# Reading a minibinder's interface with a heme-binding protein

The target is a heme-binding protein from Alphaproteobacteria.

Target sequence: MWTKLVLTTQDARHIMNAARVEATRRRLEVSIAVVDDAGILILLERLEGARLHTPDAATLKARTAAIARTTTATLQGQVSTNPALLSFPGRMPLSGGVPLVFQEHIVGGVGSSGAQPDEDEAVCQAALVALRELPING

Starting minibinder: SREAKKAYLKRLVRRFLSIALGYRDLDLTARYGDGKYRVDVTADNGDEMYAIAKPWPDDPDGFDILMKI

Predicted complex (target, then binder):
Amino acid sequence: MWTKLVLTTQDARHIMNAARVEATRRRLEVSIAVVDDAGILILLERLEGARLHTPDAATLKARTAAIARTTTATLQGQVSTNPALLSFPGRMPLSGGVPLVFQEHIVGGVGSSGAQPDEDEAVCQAALVALRELPING
Amino acid sequence: SREAKKAYLKRLVRRFLSIALGYRDLDLTARYGDGKYRVDVTADNGDEMYAIAKPWPDDPDGFDILMKI
């Protein structure tokens, strides 16, 4: 049995703010989701103009990244040789999901939906950068 | 076989969106151009999504896929 790092709600707000700033800078109409390492939703933000499916899609991308421990862009590349990946309930193996890594531990996932695939990825990368900047002692 | 591939891609995308997002009524249009298939999706709530599938040069039954969701 061992101790694990846990993403707090305050940490989730910090990284959500960074993702929102990046999405706003790019003028993107997206939903952004932050999940814990079990893929359970902590925060969801639907920005102005985001289409109706985007909250659910962002959450699924975040969950997929956290559970699979890799970006959903990587999984999207695998769909070409394994289209069964599109049939797993509760998964979204499409660009726009990134595992949240702190001190080499996956502590959760972040997802974005509603923009071009590379734009959704960039919003998630902004959240990851902000996570890395958090102090160790809170 | 392009018509068969269009039909296959429409079924794949419809099934995926139904499983992942619970859509019931989707309008899908598939077309081929510039070496790629494009599937455009409109939901009854007005949401728009798409998929791009590029066949492999060495195996036209294989493809690389990109989706805007």
């Amino acid at each position: 049995m061992w101790t694990k790092l846990v993403l707090t709600t305050q940490d989730a707000r910090h990284i959500m703010n960074a993702a929102r700033v990046e999405a706003t800078r790019r003028r993107l109409e997206v939903s952004i989701a932050v999940v814990d390492d079990a893929g359970i939703l902590i925060l969801l933000e639907r920005l102005e103009g985001a289409r109706l499916h985007t909250p659910d899609a962002a959450t699924l991308k975040a969950r997929t990244a956290a559970i699979a421990r890799t970006t959903t862009a990587t999984l999207q590349g695998q769909v070409s040789t394994n289209p069964a990946l599109l049939s797993f309930p509760g998964r979204m193996p499409l660009s726009g999901g990134v595992p949240l890594v702190f001190q080499e531990h996956i502590v959760g996932g972040v997802g974005s939906s509603g923009a071009q695939p590379d734009e959704d990825e960039a919003v998630c990368q902004a959240a990851l950068v902000a996570l890395r900047e958090l102090p160790i002692n809170g | 076989s392009r018509e068969a591939k269009k039909a296959y891609l429409k079924r794949l995308v419809r099934r995926f969106l139904s499983i992942a997002l619970g859509y019931r009524d989707l309008d899908l249009t598939a077309r081929y151009g510039d070496g790629k298939y494009r599937v455009d999706v409109t939901a009854d709530n007005g949401d728009e999504m798409y998929a791009i599938a590029k066949p492999w040069p060495d195996d036209p039954d294989g493809f690389d896929i990109l989706m805007k969701i």

Every structure and every verdict on binding here comes from computation, and none from experiment.

## L12H

Binder L12, in the first helix, rests against target L86. Can histidine do the same job?

Predicted affinity falls, and the starting sequence remains the working design. The model cannot place this mutant reliably, so its contacts are unknown. A polar ring is plausibly a poor partner for the target's leucine.

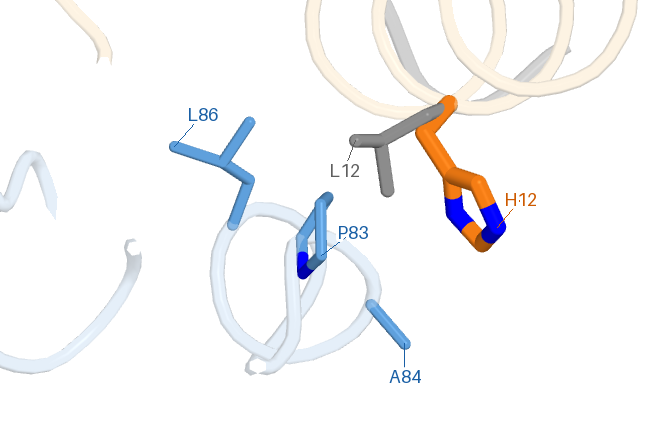
L12H beside target P83, A84 and L86, with the old side chain gray, the new one orange and target residues blue. These views use one predicted model apiece and draw its polar contacts as dashes; the text goes by what most predictions agree on, which may be fewer bonds.

## L66S

On the binder's fourth strand, L66 lies against target P117. What happens when it shrinks to serine?

The mutant is more likely to bind, by the model, and becomes the working design. S66 only grazes target Q76, so new contacts do not explain the gain. A large hydrophobic side chain may simply fit this spot poorly.

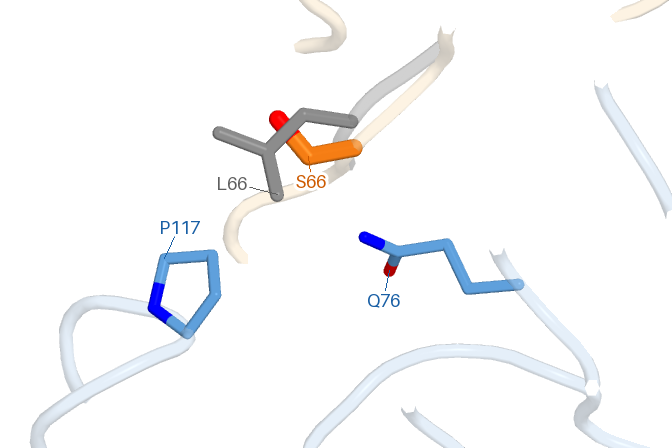
L66S with target Q76 and P117.

## D47M

Binder D47, on the third strand, sits against target R51, L52 and H53, hydrogen bonding to the backbone of the last two and to the H53 side chain. How does methionine compare?

It brings a predicted loss, and D47 stays. M47 touches only target H53. Elsewhere, binder I65 loses its packing against target V79, and binder I69 its backbone bond to target G114. Methionine cannot reproduce the carboxylate's hydrogen bonds, which probably help position the binder.

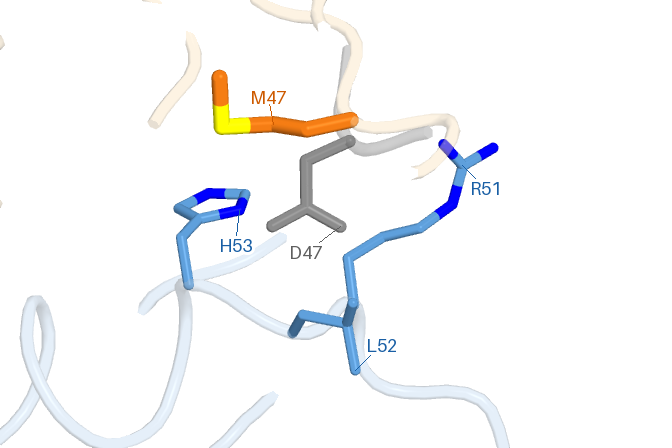
D47M with target R51, L52 and H53.

## G62T

G62 lies in a binder loop and makes no lasting contact with the target. Does threonine make a difference there?

The change is predicted to boost binding and is carried forward. T62 reaches target S80, suggesting that a small side chain supplies packing where glycine had none to offer.

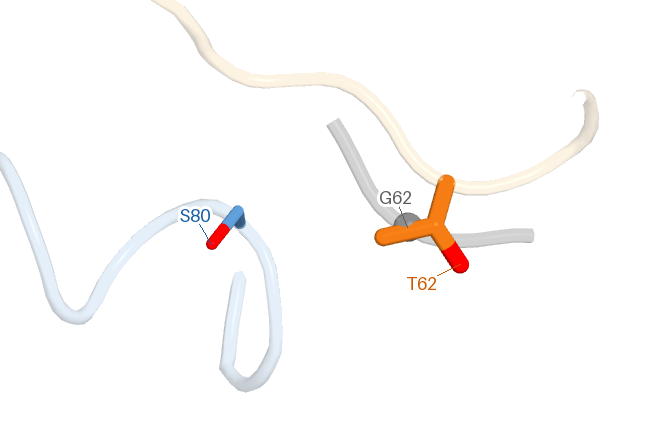
G62T with target S80.

## I65E

In the working design, I65 on the fourth strand only brushes target Q76 and V79. Is there room for glutamate?

Predicted affinity falls sharply, so I65 is retained. The mutant has no dependable modelled pose. One possible reason is the cost of stripping water from a charge beside the target's valine, which could be high even where the original contact is light.

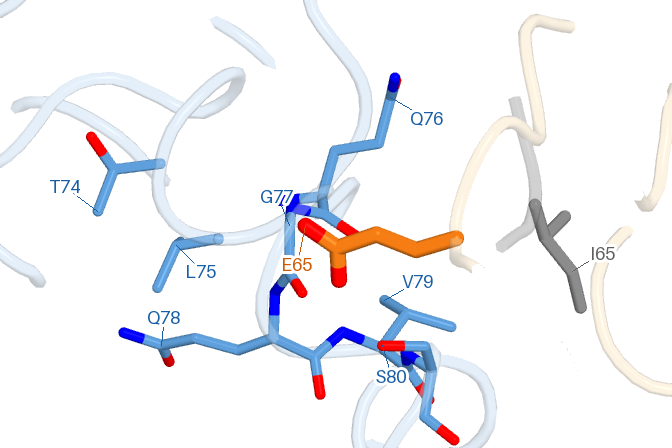
I65E laid onto the earlier design's pose, with target residues T74 through S80.

## I19Y

From the binder's first helix, I19 leans on target S87 and P89. What does the larger tyrosine do here?

It causes a large predicted loss and is dropped. Y19 hardly meets either residue. Binder G46 gains a backbone hydrogen bond to target R51, but binder I69 loses its bond to target K61 and its packing against target M92. The rigid ring may fit badly enough to disturb distant contacts.

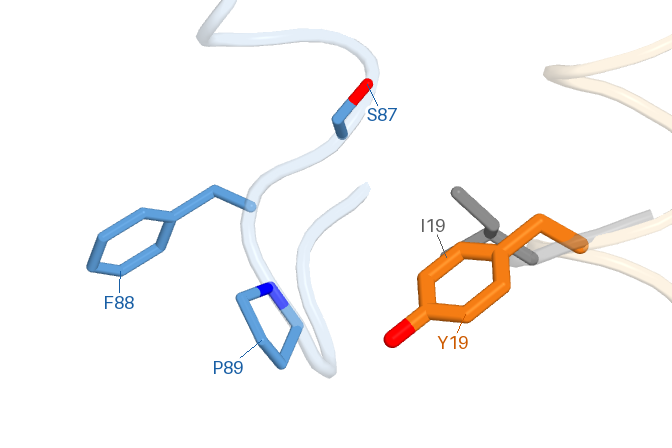
I19Y with target S87, F88 and P89.

## F16L + F63Q + K68F

The binder's helical F16 nestles among target L86, M92 and L94. On its fourth strand, F63 skims target S80 and K68 rests on target A115. What follows from making them leucine, glutamine and phenylalanine, respectively?

This mutant is far less likely to bind, by the model, and none of the changes is kept. With no trustworthy pose and three changes at once, the loss cannot be assigned to any one.

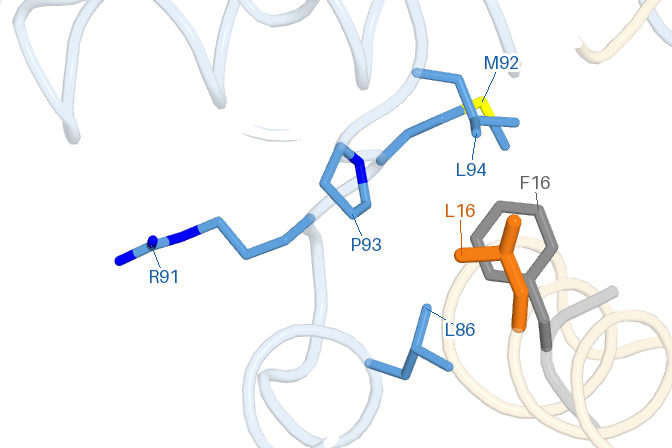
F16L with target L86, R91, M92, P93 and L94.

## A20Q + Y23L + D44E

Binder A20, in the first helix, lightly touches target L60, R91 and M92. In the binder's loops, Y23 lies against target H53 and D44 has no regular partner. How do glutamine, leucine and glutamate fare in their places?

Predicted affinity rises, and all three join the working design. Q20 hydrogen bonds to the target backbone at L86, F88, G90 and R91, while L23 and E44 make no stable contact. Binder D64 and the backbone of binder F63 gain bonds to target S80, though binder I69 loses its bond to target K61. The new bonds may outweigh the lost contacts, but no single change can claim the gain.

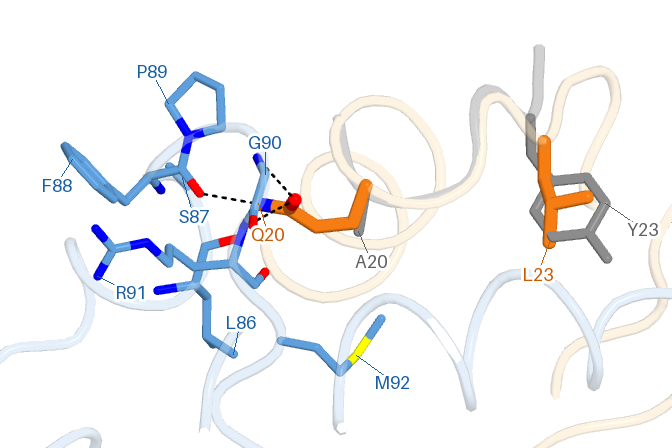
A20Q + Y23L with target residues L86 through M92.

## R11E + N45D + W56I

Binder loop residues N45 and W56 both meet the target, the first at L52 and the second at S80 and T81. The binder's helical R11 has no persistent contact. What if R11 and N45 turn acidic and W56 becomes isoleucine?

The combination is predicted to diminish binding and is set aside. E11 stays clear of the target, D45 still meets target L52, and I56 just reaches target S80. Binder F16 gains target P93, but binder D47 loses its packing on target L52 and its bonds to the target backbone. Either the smaller residue at 56 or the disturbance around D47 could be responsible.

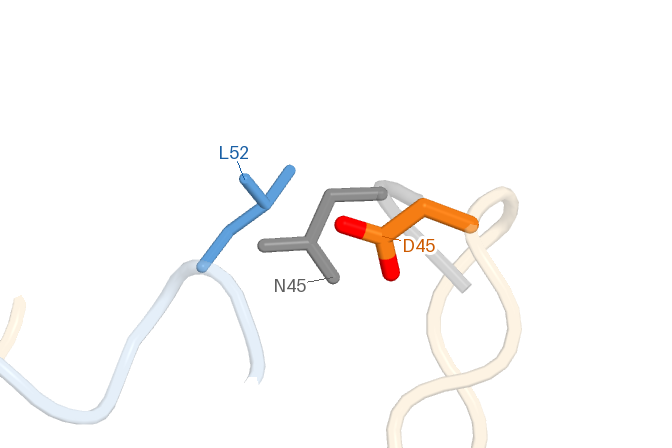
N45D with target L52, the old binder laid onto the new pose.

## S66A

Binder S66 now makes glancing contact with target Q76 and P117. Does removing its hydroxyl matter?

Predicted affinity is about the same, and the working design keeps serine. A66 still grazes target Q76. The earlier advantage over leucine therefore seems to come from small size more than from the hydroxyl.

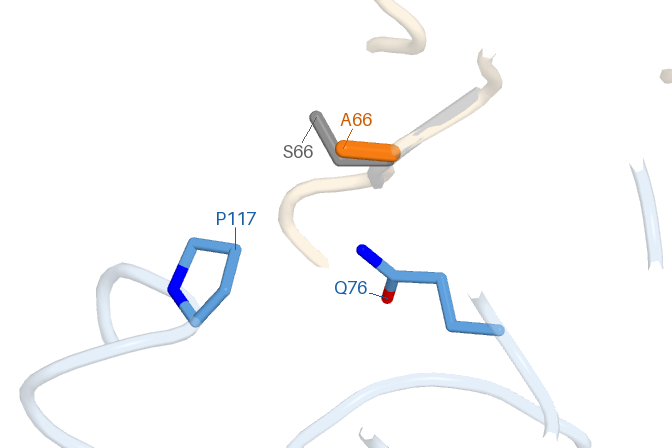
S66A with target Q76 and P117.

## I19K

Binder I19 still lies against target S87 and P89. How does lysine behave in this helical position?

The model finds the mutant about as likely to bind, and I19 stays. K19 holds no steady contact, binder F63 and D64 lose their bonds to target S80, and binder F16 picks up target P93. Isoleucine's packing thus looks dispensable. Tyrosine's trouble, seen in an earlier working design, may have been its rigid bulk, whereas lysine can bend away.

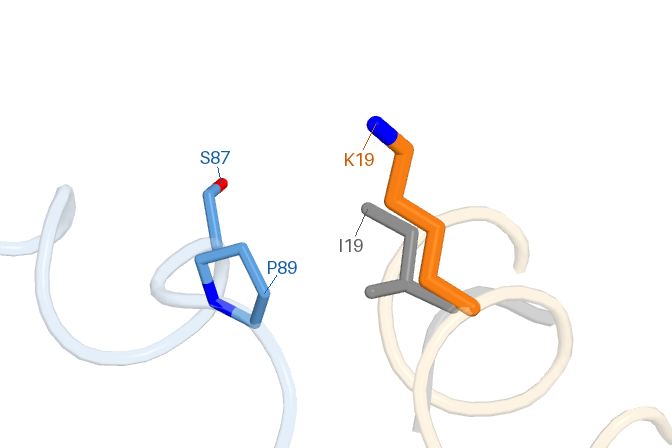
I19K with target S87 and P89.

## L21P + D64S

L21, in the binder's first helix, fits against target D56, A57 and M92, and binder D64 hydrogen bonds to target S80. What comes of proline at 21 and serine at 64?

The result is a large predicted loss, and both are discarded. P21 keeps only a faint contact with target D56, as S64 does with target S80. Binder Q20 loses its bonds to target L86, F88 and G90, although binder L12 gains target P83. Proline lacks a backbone NH and may distort the helix, but its effect is not separated from serine's.

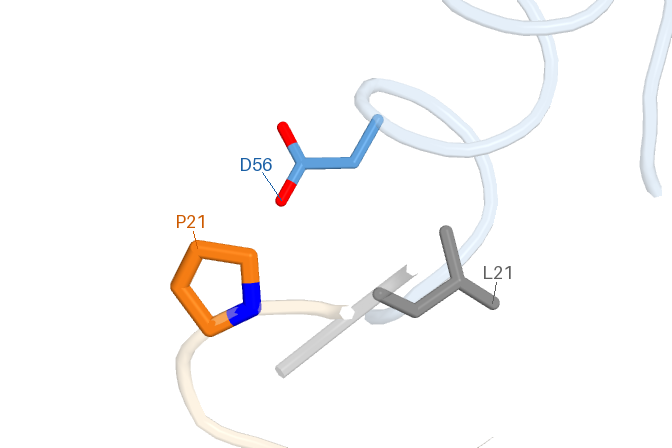
L21P with target D56, the old binder laid onto the new pose.

## D25V + N45F + F63P

Binder loop residue D25 has no settled contact, N45 touches target L52, and the backbone of binder F63 bonds to target S80. Do valine, phenylalanine and proline suit these places?

Predicted affinity falls, leaving the working design as it is. F45 meets target L52 and H53, while V25 and P63 engage nothing consistently. The binder shifts: its helix gains contacts with target P83 and P93 but gives up others with target L86 and S87. Proline in a strand or added bulk at 45 might drive that movement.

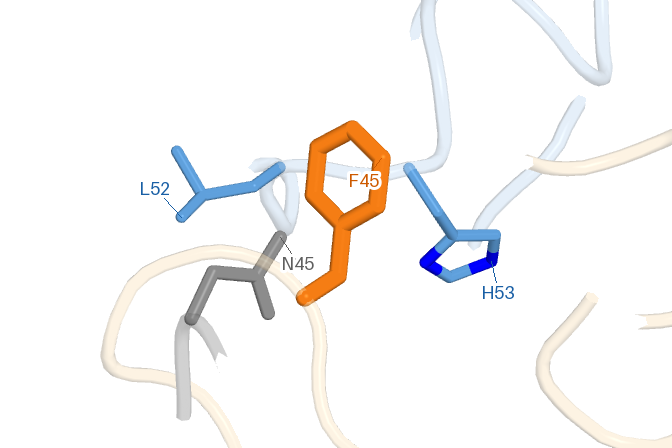
N45F with target L52 and H53.

## F63Y

Binder F63 reaches target S80 through a backbone hydrogen bond. What does adding a hydroxyl to its ring do?

Predicted binding is essentially unchanged, and phenylalanine remains. Y63 only brushes target S80, which suggests that neither the hydroxyl nor that backbone bond counts for much.

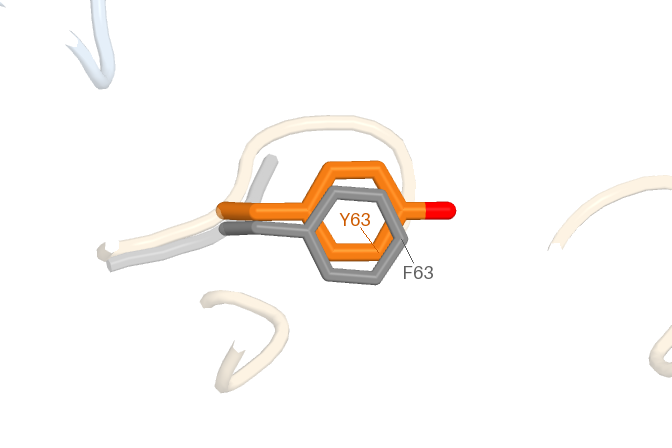
F63Y, with no target residue close enough to be drawn.

## Q20A + L23F

Binder Q20 bonds to the backbone of target L86, F88, G90 and R91, while binder L23 has no steady partner. What happens with alanine back at 20 and phenylalanine at 23?

The pair gives a predicted gain and becomes the working design. A20 only skims target L60, R91 and M92, and F23 settles against target H53. Binder E48 loses its salt bridge to target R51, and binder K68 comes near that same positive residue. Aromatic packing on the histidine may outweigh these costs, though the changes are not tested separately. Glutamine's hydrogen bonds appear not to be required.

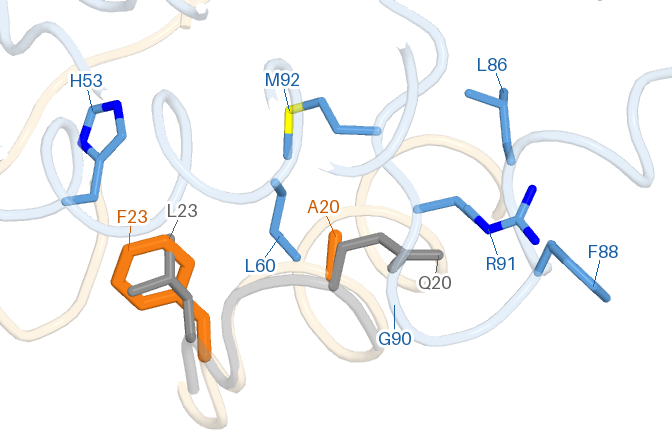
Q20A + L23F with target H53, L60, L86, F88, G90, R91 and M92.

## N45D

Binder N45 continues to rest on target L52. How does aspartate fare when it is the only change?

The mutant is less likely to bind, by the model, so N45 stays. D45 still touches target L52, but hydrogen bonds are lost from the binder's E48 backbone to target R51 and from binder D64 to target S80. Binder K68 also moves away from target R51. Another negative charge near binder E44, D47 and E48 may unsettle this loop.

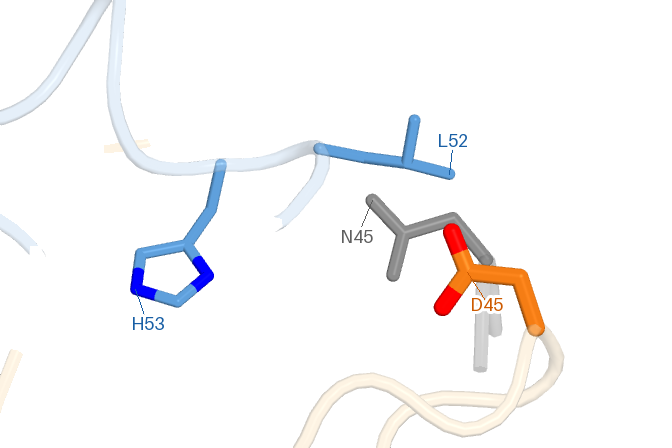
N45D with target L52 and H53.

## R15V + F63Y + D64T

R15, in the binder's helix, hydrogen bonds to target S87. Binder F63 now just grazes target S80, to which binder D64 bonds. What do valine, tyrosine and threonine bring?

They are predicted to diminish binding and are not kept. V15 and T64 retain only light contact with their partners, while the Y63 backbone bonds to target S80. Since F63Y alone made little difference earlier, the changes at 15 and 64 are the likelier causes.

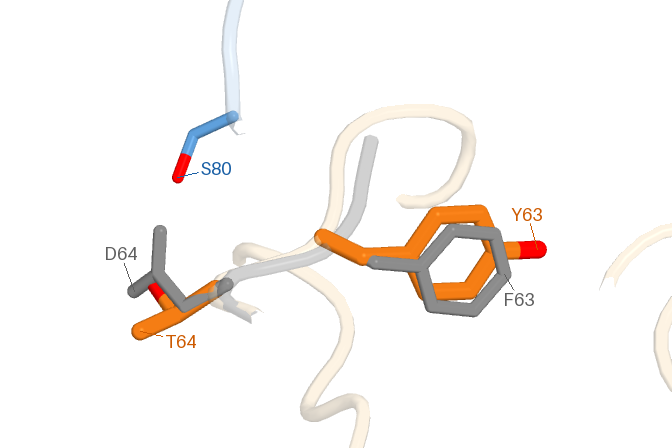
F63Y + D64T with target S80.

## D47I + E48Q

Binder D47 packs along target R51, L52 and H53 and hydrogen bonds to the last two, while the backbone of binder E48 bonds to target R51. Can isoleucine and glutamine replace these acids?

Predicted affinity falls steeply, and both acids stay. I47 touches the same residues without the hydrogen bonds, and Q48 loses steady contact. Binder L21 and M49 part from target H53 and binder D64 loses its bond to target S80, though binder M67 gains target L86. Together with D47M, this suggests that packing at 47 cannot replace polar bonding, although E48Q may contribute.

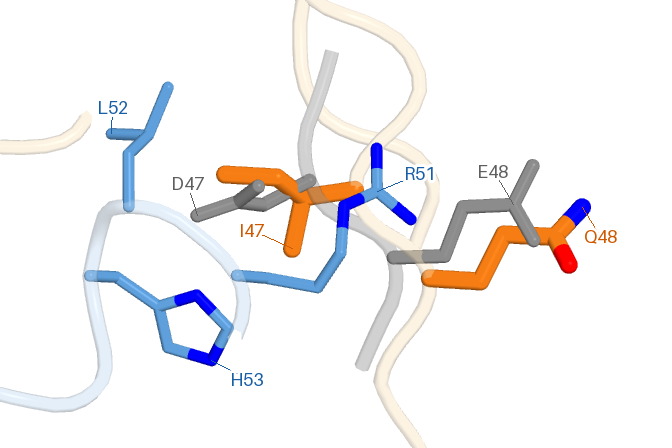
D47I + E48Q with target R51, L52 and H53.

## F16L

Binder F16 spans target L86, M92 and L94. What does leucine do here on its own?

Predicted affinity holds about level, and F16 is retained. L16 keeps only target L86, while binder L12 and R15 gain packing against target P83 and S87, respectively, perhaps in compensation. The large predicted loss with F16L + F63Q + K68F thus probably involved the other changes, although the working design differed then.

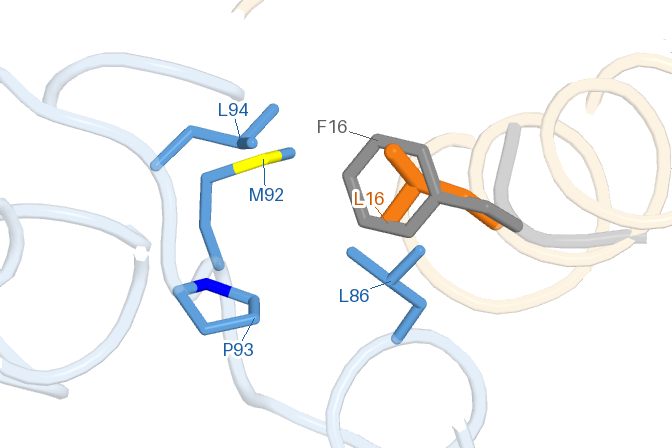
F16L with target L86, M92, P93 and L94.

## Y23F + D44E + G62T + L66S

The best design overall is the one produced by Q20A + L23F. It differs from the start by Y23F + D44E + G62T + L66S and is far more likely to bind, by the model.

Final sequence: SREAKKAYLKRLVRRFLSIALGFRDLDLTARYGDGKYRVDVTAENGDEMYAIAKPWPDDPDTFDISMKI

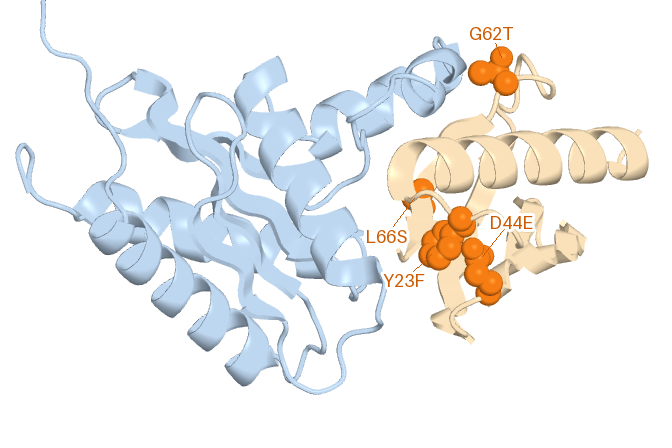
The whole final complex, with the target pale blue, the binder pale orange and side chains that differ from the start as orange spheres.

Against target R51, L52 and H53, the predictions favor a hydrogen-bonding aspartate at binder position 47 and a neutral asparagine at 45. Binder M49 and an aromatic residue at 23 add packing on the histidine.

For the hydrophobic patch of target L86, M92 and L94, they favor nonpolar side chains at binder positions 12, 16, 21, 67 and 69, with either phenylalanine or leucine at 16. Along the binder's edge, they prefer threonine at 62 against target S80 and a small residue at 66. The best design also keeps binder W56 against target S80 and T81, and hydrogen bonds from binder R15, Y50 and D64 to target S87, Q116 and S80, respectively.

The predictions argue against hydrophobic replacements at binder position 47, histidine at 12, tyrosine at 19, aspartate at 45 and glutamate at 65. Proline at 21 or 63 also looks risky, though each appears only alongside other changes.